# Minibinder variants against a bacterial phage tail assembly protein

The binder covers a helical surface of the target, a phage tail assembly protein from bacteria, along with the loop that follows those helices. Aromatic and aliphatic side chains occupy the middle of this surface, and charged residues line its edges.

Target sequence: MDKSRILTSNAPVAREVTFSDGTTETVHFKQVSAGQVRRWRAAEASSDEDERCFSMQRLVAASLCDADGKPVITEAESANLTPTGLTDLFPHVVAVAGIGADQKKSLPSADASTSAAS

The 91-residue minibinder meets this surface with three strands, its third helix and its N-terminal loop.

Starting binder sequence: SDEDYPPFLFLLSDGWIIIIQGERITKYPIANLTAEQAIEIVREIAQSMTEESRKIVEKLIEKFKKDKSLKGKKEFFRHFYGVQLDDYFNN

Predicted structure:
Amino acid sequence: MDKSRILTSNAPVAREVTFSDGTTETVHFKQVSAGQVRRWRAAEASSDEDERCFSMQRLVAASLCDADGKPVITEAESANLTPTGLTDLFPHVVAVAGIGADQKKSLPSADASTSAAS
Amino acid sequence: SDEDYPPFLFLLSDGWIIIIQGERITKYPIANLTAEQAIEIVREIAQSMTEESRKIVEKLIEKFKKDKSLKGKKEFFRHFYGVQLDDYFNN
Repeated sequence: MDKSRILTSNAPVAREVTFSDGTTETVHFKQVSAGQVRRWRAAEASSDEDERCFSMQRLVAASLCDADGKPVITEAESANLTPTGLTDLFPHVVAVAGIGADQKKSLPSADASTSAAS
Repeated sequence: SDEDYPPFLFLLSDGWIIIIQGERITKYPIANLTAEQAIEIVREIAQSMTEESRKIVEKLIEKFKKDKSLKGKKEFFRHFYGVQLDDYFNN
């Protein structure tokens, strides 16, 4: 088995990002590790608002990179992402990580709904 | 097509939600949603969850109907997001 199938490659994935001002740029993201996903999941589940407040920003810092795979922002800098900066970038971080976007929907219950709906 | 994929919600600490469905990205400030819109979003997403999770979501909806203030709406999304994450990572 090629180890690249189960380890993060650090290879940048180019994504076309449409920013809130309507412009589109090529931005690079690296796949975050299982440990980083667990850290993010745990922070999102916290009863502590400060833990929830910065969980996504930290994940952005872990993923966002230049074309050579070098981080663009530090974790400390990510705390200062603008609200629109976060909303423009985070969907691509989770897309590259594979969070929430896995499988097509199952069909609804097979109970006569198709014939009854027409 | 994007409709072939289950939608998934992300809650930002600054009062925004992001909904991703296939390639579609939709962003809402929570303050801009009516209570009815918030409930509709959550129910649509819950269709992709287990029956157990859907029952929990309906209880959250009933609680939200009792306090539709902005604070109540933010708490509604926060609790829903937790249920969605548990459903996703445990199933």

All structures and outcomes here are computed predictions rather than measurements, so real binding may differ. Each mutant is built on and compared with the template, meaning the best design so far. Residues belong to the binder unless labelled as the target's.

## 1. p.Pro6Thr and p.Tyr81Met

Pro6, in the N-terminal loop, rests against target Lys105, while Tyr81 in helix 3 lies against target Glu44. With both replaced, computed binding goes up, and this mutant becomes the template.

Thr6 hydrogen-bonds with the backbone of target Asp102, and Met81 touches both Glu44 and Met56 of the target. Threonine has a backbone NH that proline lacks, and flexible methionine suits a nonpolar neighbour. Either could account for the gain.

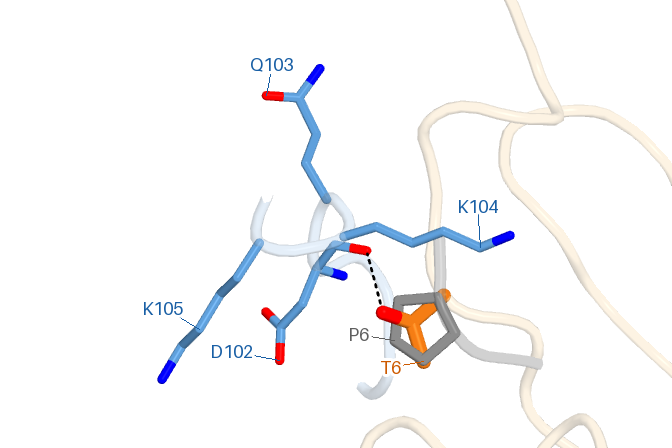
The p.Pro6Thr site, with the old side chain in gray, the new one in orange and target Asp102 to Lys105 in blue. Each close-up shows one of several predicted models, with close polar atoms joined by dashes; only those that persist from model to model count as bonds in the text.

## 2. p.Leu11Val and p.Arg78Asp

Leu11 in strand 1 grazes target Met56, and Arg78 in helix 3 sits near another positive charge, target Arg52. Predicted binding is much weaker, so the template stays.

Val11 keeps the same faint contact, but Asp78 ends up near target Glu44, trading one like-charge pairing for another. Losing the long, basic arginine may be costly, and repulsion could add to that, though the replacements are not tested separately.

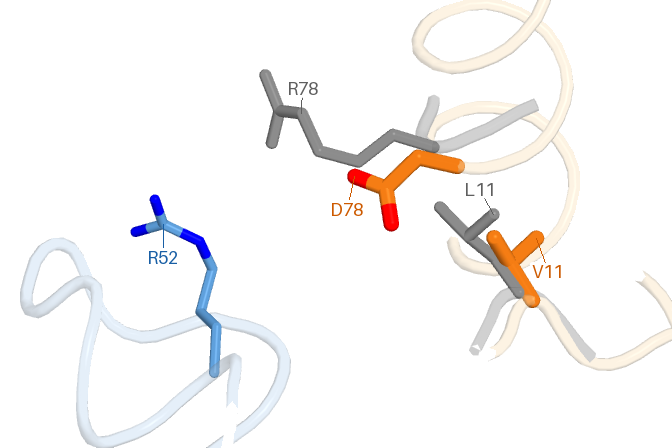
The replacements p.Arg78Asp and p.Leu11Val, shown with target Arg52.

## 3. p.Ile20Leu

Ile20 in strand 2 sits against the ring of target Pro91. Exchanging it for its isomer makes computed binding go down, and isoleucine is retained.

Leu20 only brushes target Pro91 and Val94, and a hydrogen bond gained between Ser13 and the backbone of target Cys53 does not compensate. Branching close to the backbone probably helps isoleucine fit against the proline.

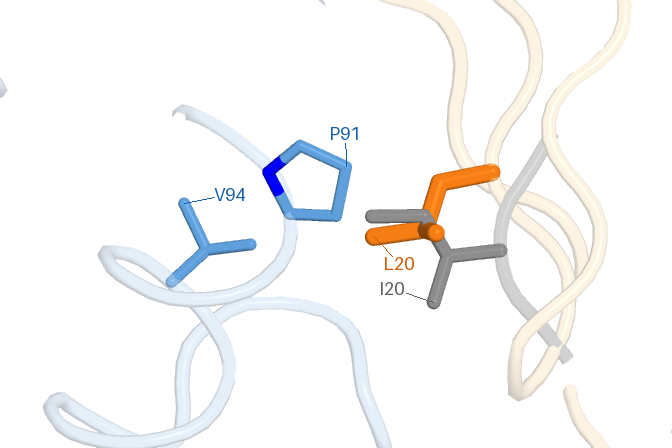
The p.Ile20Leu site beside target Pro91 and Val94.

## 4. p.Phe8Leu and p.Leu12Met

Both positions lie in strand 1, where Phe8 contacts target Gly100 and Leu12 contacts target Met56, Leu86 and Thr87. Predicted binding is stronger, and both replacements are carried forward.

Leu8 adds target Ile99 to the earlier contact, and Met12 additionally reaches target Phe90. Nearby, Asp14 now meets target Pro83 and hydrogen-bonds to target Thr87. The strand seems to fit the nonpolar surface more closely, although neither replacement can be credited alone.

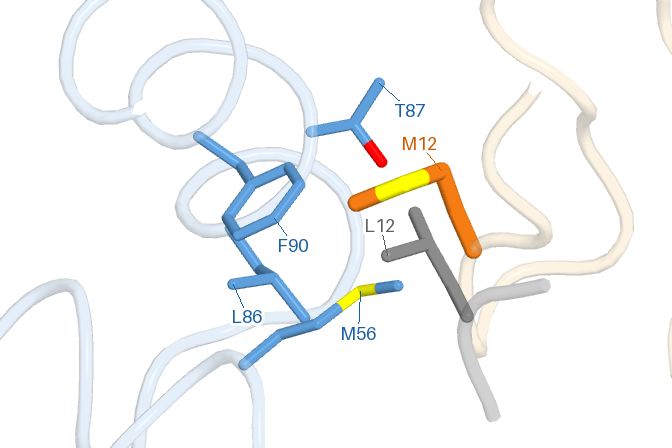
The p.Leu12Met site among target Met56, Leu86, Thr87 and Phe90.

## 5. p.Tyr5Lys and p.Ile18Asn

Tyr5 in the N-terminal loop touches target Ala101, and Ile18 in strand 2 spans target Thr87 and Pro91. Computed binding goes down sharply, and neither replacement is kept.

The binder cannot be placed reliably, so its new contacts are unknown. A polar amide is plausibly a poor substitute for isoleucine against a proline ring, and losing the tyrosine may also contribute.

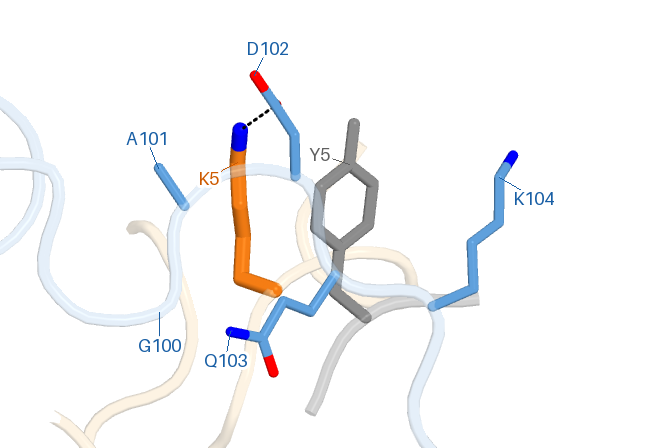
The p.Tyr5Lys site along the target loop from Gly100 to Lys104.

## 6. p.Leu8Ser and p.Asp14Gly

Leu8 lies against target Ile99 and Gly100. Asp14, in the loop after strand 1, touches target Pro83 and hydrogen-bonds to target Thr87. This pair gives far weaker predicted binding and is set aside.

No dependable bound arrangement emerges. Serine offers little nonpolar surface and glycine has no side chain to accept a hydrogen bond, so both ends of the strand may lose their hold.

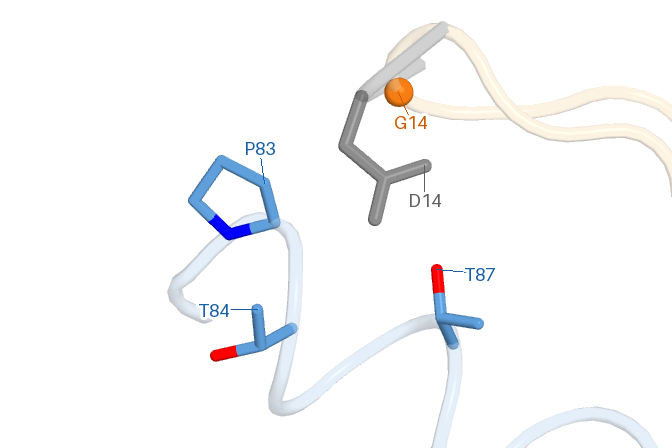
The p.Asp14Gly site, overlaid on the template's pose, with target Pro83, Thr84 and Thr87.

## 7. p.Phe10Leu and p.Met49Ile

Phe10 in strand 1 nestles among target Trp40, Met56, Phe90 and Val94, whereas the loop residue Met49 only skims target Leu107. Computed binding goes down steeply, leaving the template as it is.

The mutant's position on the target is uncertain. The change at Phe10 is the likelier cause, since leucine is smaller and lacks a ring to set against the target's aromatics, but a role for Ile49 cannot be excluded.

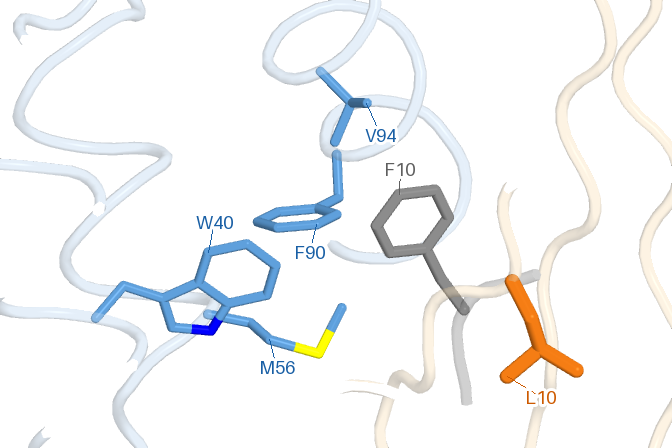
The p.Phe10Leu site with target Trp40, Met56, Phe90 and Val94.

## 8. p.Gly82Leu

Gly82 in helix 3 makes no consistent contact with the target. With leucine here, predicted binding is stronger, and the mutant takes over as the template.

Leu82 leans on target Glu44 and Ala45, while Met81 loses contact with target Met56. Leucine probably fills unused space against the alanine methyl and the hydrocarbon part of the glutamate. It also favors a helix more than glycine does, which may steady this segment.

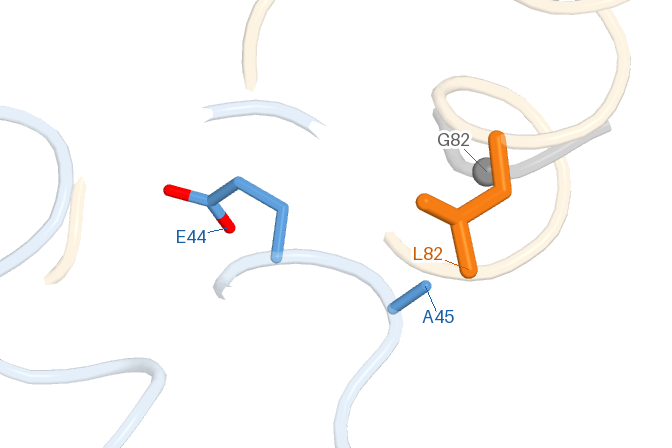
The p.Gly82Leu site facing target Glu44 and Ala45.

## 9. p.Leu8Arg and p.Ile18Trp

Leu8 covers target Ile99 and Gly100, and Ile18 covers target Thr87 and Pro91. Predicted binding is far weaker with these larger side chains, and the template is unchanged.

There is no trustworthy complex to inspect. Arginine would bring a charge to a nonpolar contact, and tryptophan may be too bulky to sit between the sheet and the target helix. Either could disrupt the fit.

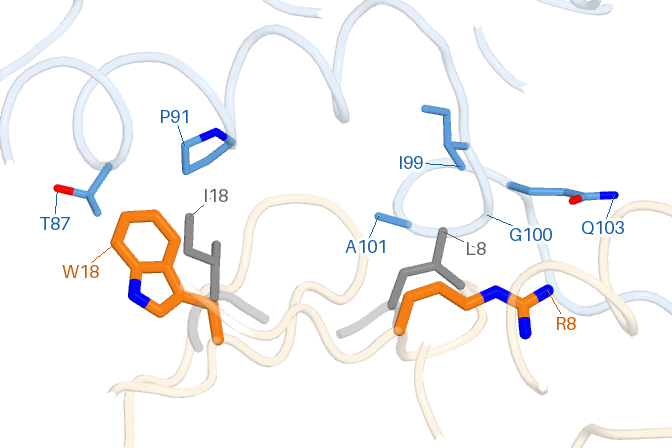
The replacements p.Ile18Trp and p.Leu8Arg, with target Thr87, Pro91, Ile99 and Gly100.

## 10. p.Tyr5Phe and p.Leu11Val

Tyr5 rests on target Ala101, and Leu11 has only a glancing contact with target Met56. Computed binding stays about level, so the template is retained.

Phe5 touches target Gly100 and Ala101, while Val11 remains peripheral. The binder shifts, moving the backbone hydrogen bonds of Asp4 and Thr6 to target Asp102 and Gly100, respectively. The loops seem able to pair in more than one register. Tolerance of Val11 here also points toward Asp78 as the problem in mutant 2.

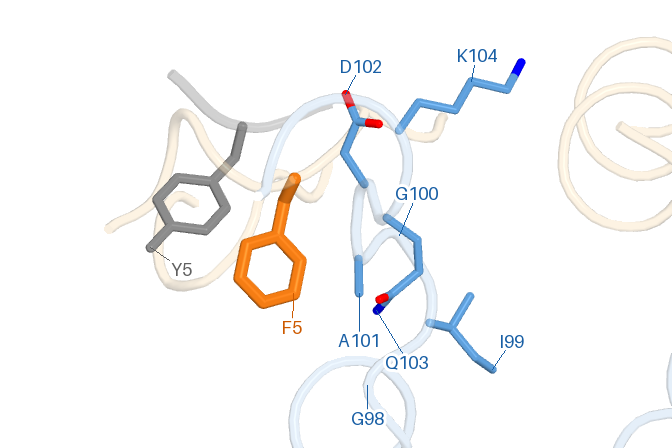
The p.Tyr5Phe site beside the target stretch from Gly98 to Lys104.

## 11. p.Glu3Gln and p.Arg78Val

Glu3, in the N-terminal loop, hydrogen-bonds through its backbone to target Lys104. Arg78 lies against target Arg52 despite their like charges. Computed binding goes down by a wide margin, and both replacements are dropped.

The prediction gives no reliable placement. Glutamine could make the same backbone bond, so suspicion falls on valine, which lacks arginine's reach and is less suited to a helix. The contacts alone do not explain so large a loss.

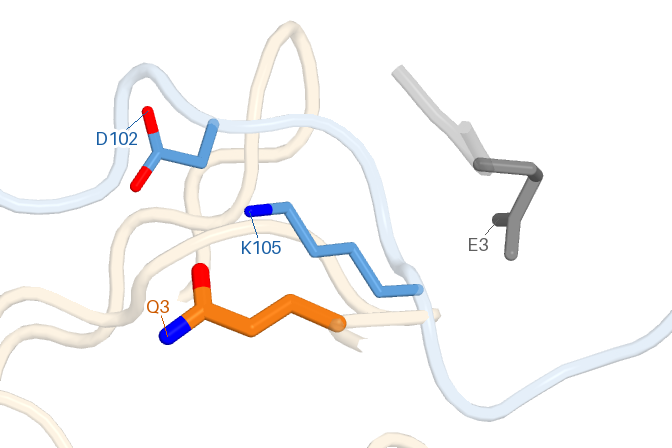
The p.Glu3Gln site, superimposed on the template's pose, with target Asp102 and Lys105.

## 12. p.Thr6Pro and p.Trp16Thr

Thr6 pairs backbone to backbone with target Asp102, while Trp16 in strand 2 has no lasting target contact. Predicted binding is stronger, and the template adopts both replacements, returning position 6 to its starting residue.

Pro6 gives up the hydrogen bond and rests on target Lys104. Asp4 and Tyr5 gain contacts with target Gln103 and Asp102, respectively, and both Thr16 and Asp14 lie against target Thr87. The small threonine may let the sheet settle closer, but its effect cannot be separated from that of the proline.

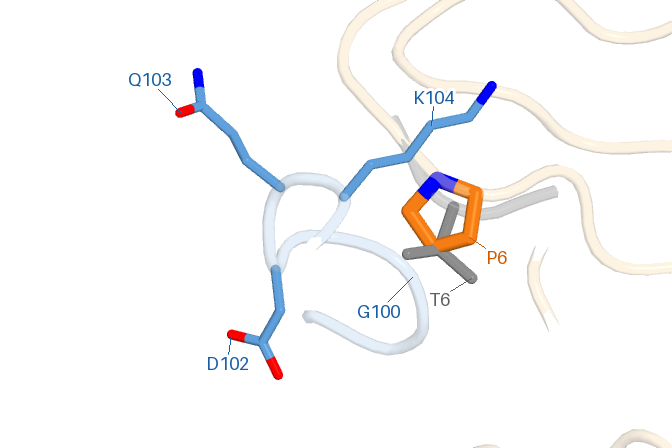
The p.Thr6Pro site with target Gly100, Asp102, Gln103 and Lys104.

## 13. p.Phe10Asp and p.Ile25Val

In this template, Phe10 contacts target Trp40, Phe90 and Val94, and Ile25 in strand 3 contacts target Pro91. The mutant has much weaker predicted binding and is not kept.

Its bound orientation is unresolved. Burying a carboxylate among nonpolar residues is probably expensive, and, as in mutant 7, the aromatic ring is gone. Shortening Ile25 may cost further packing.

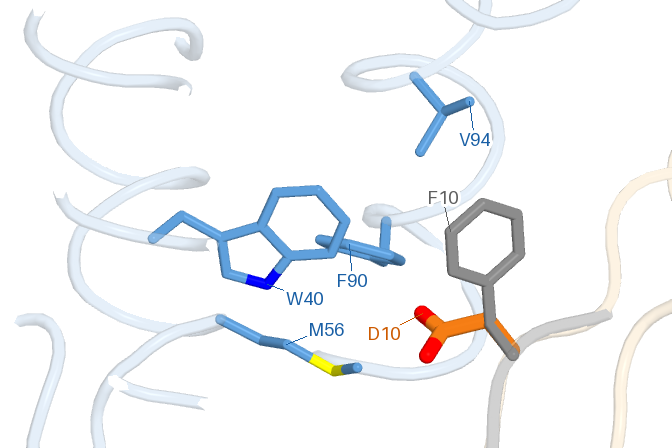
The p.Phe10Asp site, laid over the template's pose, with target Trp40, Met56, Phe90 and Val94.

## 14. p.Gln21Asp and p.Phe89Asp

Gln21 in strand 2 just reaches target Lys104, while Phe89 in helix 3 lies across target Val37, Arg41 and Ile99. Computed binding goes down heavily, so the template stands.

Asp21 has no persistent partner. Asp89 forms a salt bridge with target Arg41 but loses target Val37 and Ile99, and the N-terminal loop also sheds contacts. The ion pair apparently cannot make up for the lost nonpolar packing, though Asp21 may share the blame.

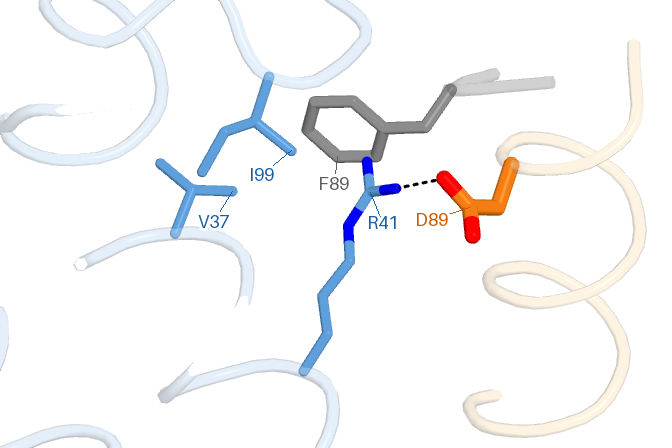
The p.Phe89Asp site beside target Val37, Arg41 and Ile99.

## 15. p.Leu8Ser

Leu8, now in contact with target Ile99, is replaced on its own. Predicted binding is far weaker, and leucine stays.

Ser8 loses that contact and merely grazes target Gly100. The N-terminal loop rearranges and Phe10 picks up target Ile99, without rescuing the design. This supports a need for a nonpolar side chain at position 8 and suggests that serine alone could explain mutant 6.

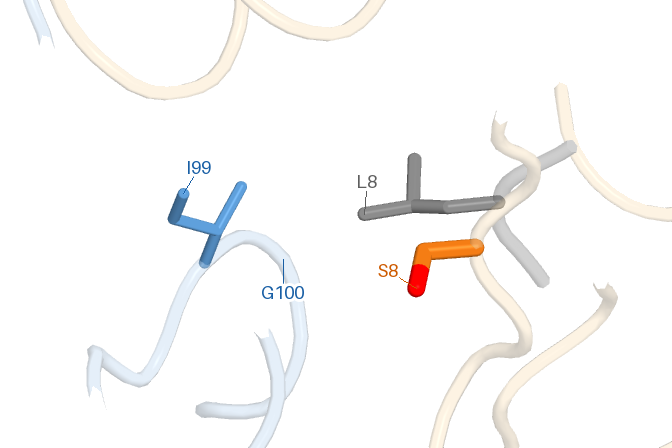
The p.Leu8Ser site next to target Ile99 and Gly100.

## 16. p.Asp14Val and p.Phe89Asp

Asp14 touches target Pro83 and Thr87, hydrogen-bonding to the latter, and Phe89 covers target Val37, Arg41 and Ile99. Computed binding goes down greatly, and the mutant is discarded.

Val14 retains only target Pro83, Asp89 retains only a salt bridge to target Arg41, and the binder shifts, with Met12 leaving target Leu86. Because mutant 14 also carries Asp89, the missing ring is a likely common cause, perhaps compounded here by the lost hydrogen bond.

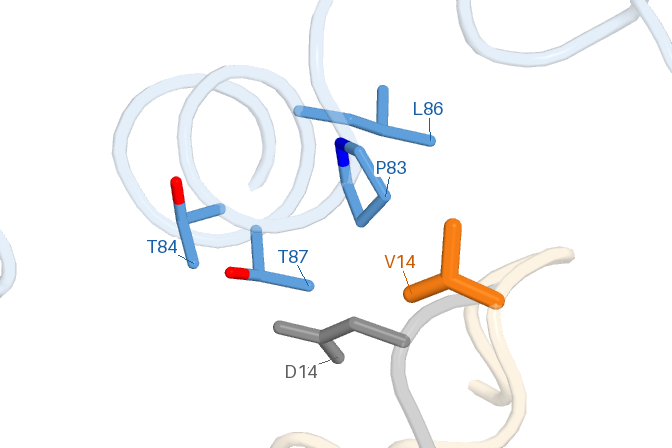
The p.Asp14Val site with target Pro83, Thr84, Leu86 and Thr87.

## 17. p.Pro6Thr and p.Ile20Leu

Pro6 rests on target Lys104, and Ile20 on target Pro91 and Val94. Predicted binding is essentially unchanged, and the template is kept.

Thr6 again hydrogen-bonds with the backbone of target Asp102. Leu20 leaves target Pro91 but this time sits against target Val94 and Ala95. That packing, or the threonine's bonds, may offset the penalty leucine carries in mutant 3.

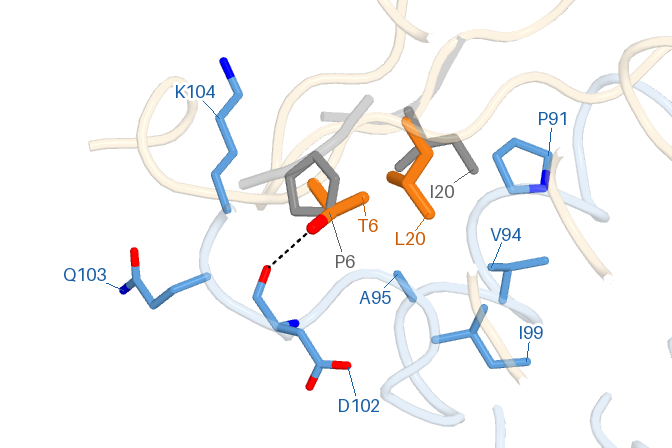
The replacements p.Pro6Thr and p.Ile20Leu, with target Pro91, Val94, Ala95, Asp102 and Lys104.

## The final design and what the target favors

The best design is mutant 12, whose predicted binding is far stronger than that of the start and whose interface is modelled with confidence. It carries p.Phe8Leu, p.Leu12Met, p.Trp16Thr, p.Tyr81Met and p.Gly82Leu.

Final binder sequence: SDEDYPPLLFLMSDGTIIIIQGERITKYPIANLTAEQAIEIVREIAQSMTEESRKIVEKLIEKFKKDKSLKGKKEFFRHFMLVQLDDYFNN

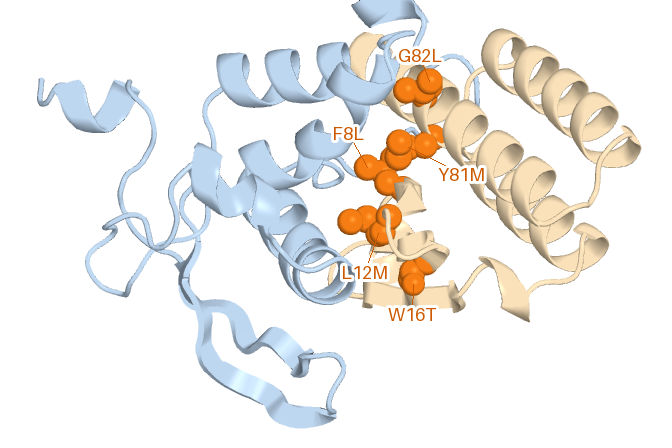
The whole final complex, with the target in pale blue, the binder in pale orange and side chains that differ from the start as orange spheres.

The predictions favor a closely fitted nonpolar sheet. Strand 1 sets Leu8 on target Ile99, aromatic Phe10 among target Trp40, Phe90 and Val94, and flexible Met12 against target Met56, Leu86 and Phe90. Ile18, Ile20 and Ile25 surround target Pro91. At the polar edge, Asp14 and the small Thr16 meet target Thr87, while Lys27 and Glu23 form salt bridges with target Asp88 and Arg15, respectively.

On helix 3, the favored design offers Met81 to target Met56, Leu82 to target Glu44 and Ala45, Leu85 to target Trp40, and the rings of Tyr88 and Phe89 to the patch around target Ile99. The N-terminal loop appears more adaptable, accepting tyrosine or phenylalanine at position 5 and proline or threonine at position 6.

The predictions disfavor polar or charged residues at positions 8, 10, 18 and 89, although only position 8 is tested alone. Paired mutants also suggest caution over shrinking Phe10, enlarging Ile18, or removing Asp14 or Arg78, despite the latter's like-charged neighbour. Overall, they favor keeping well-shaped nonpolar contacts over trading them for a salt bridge.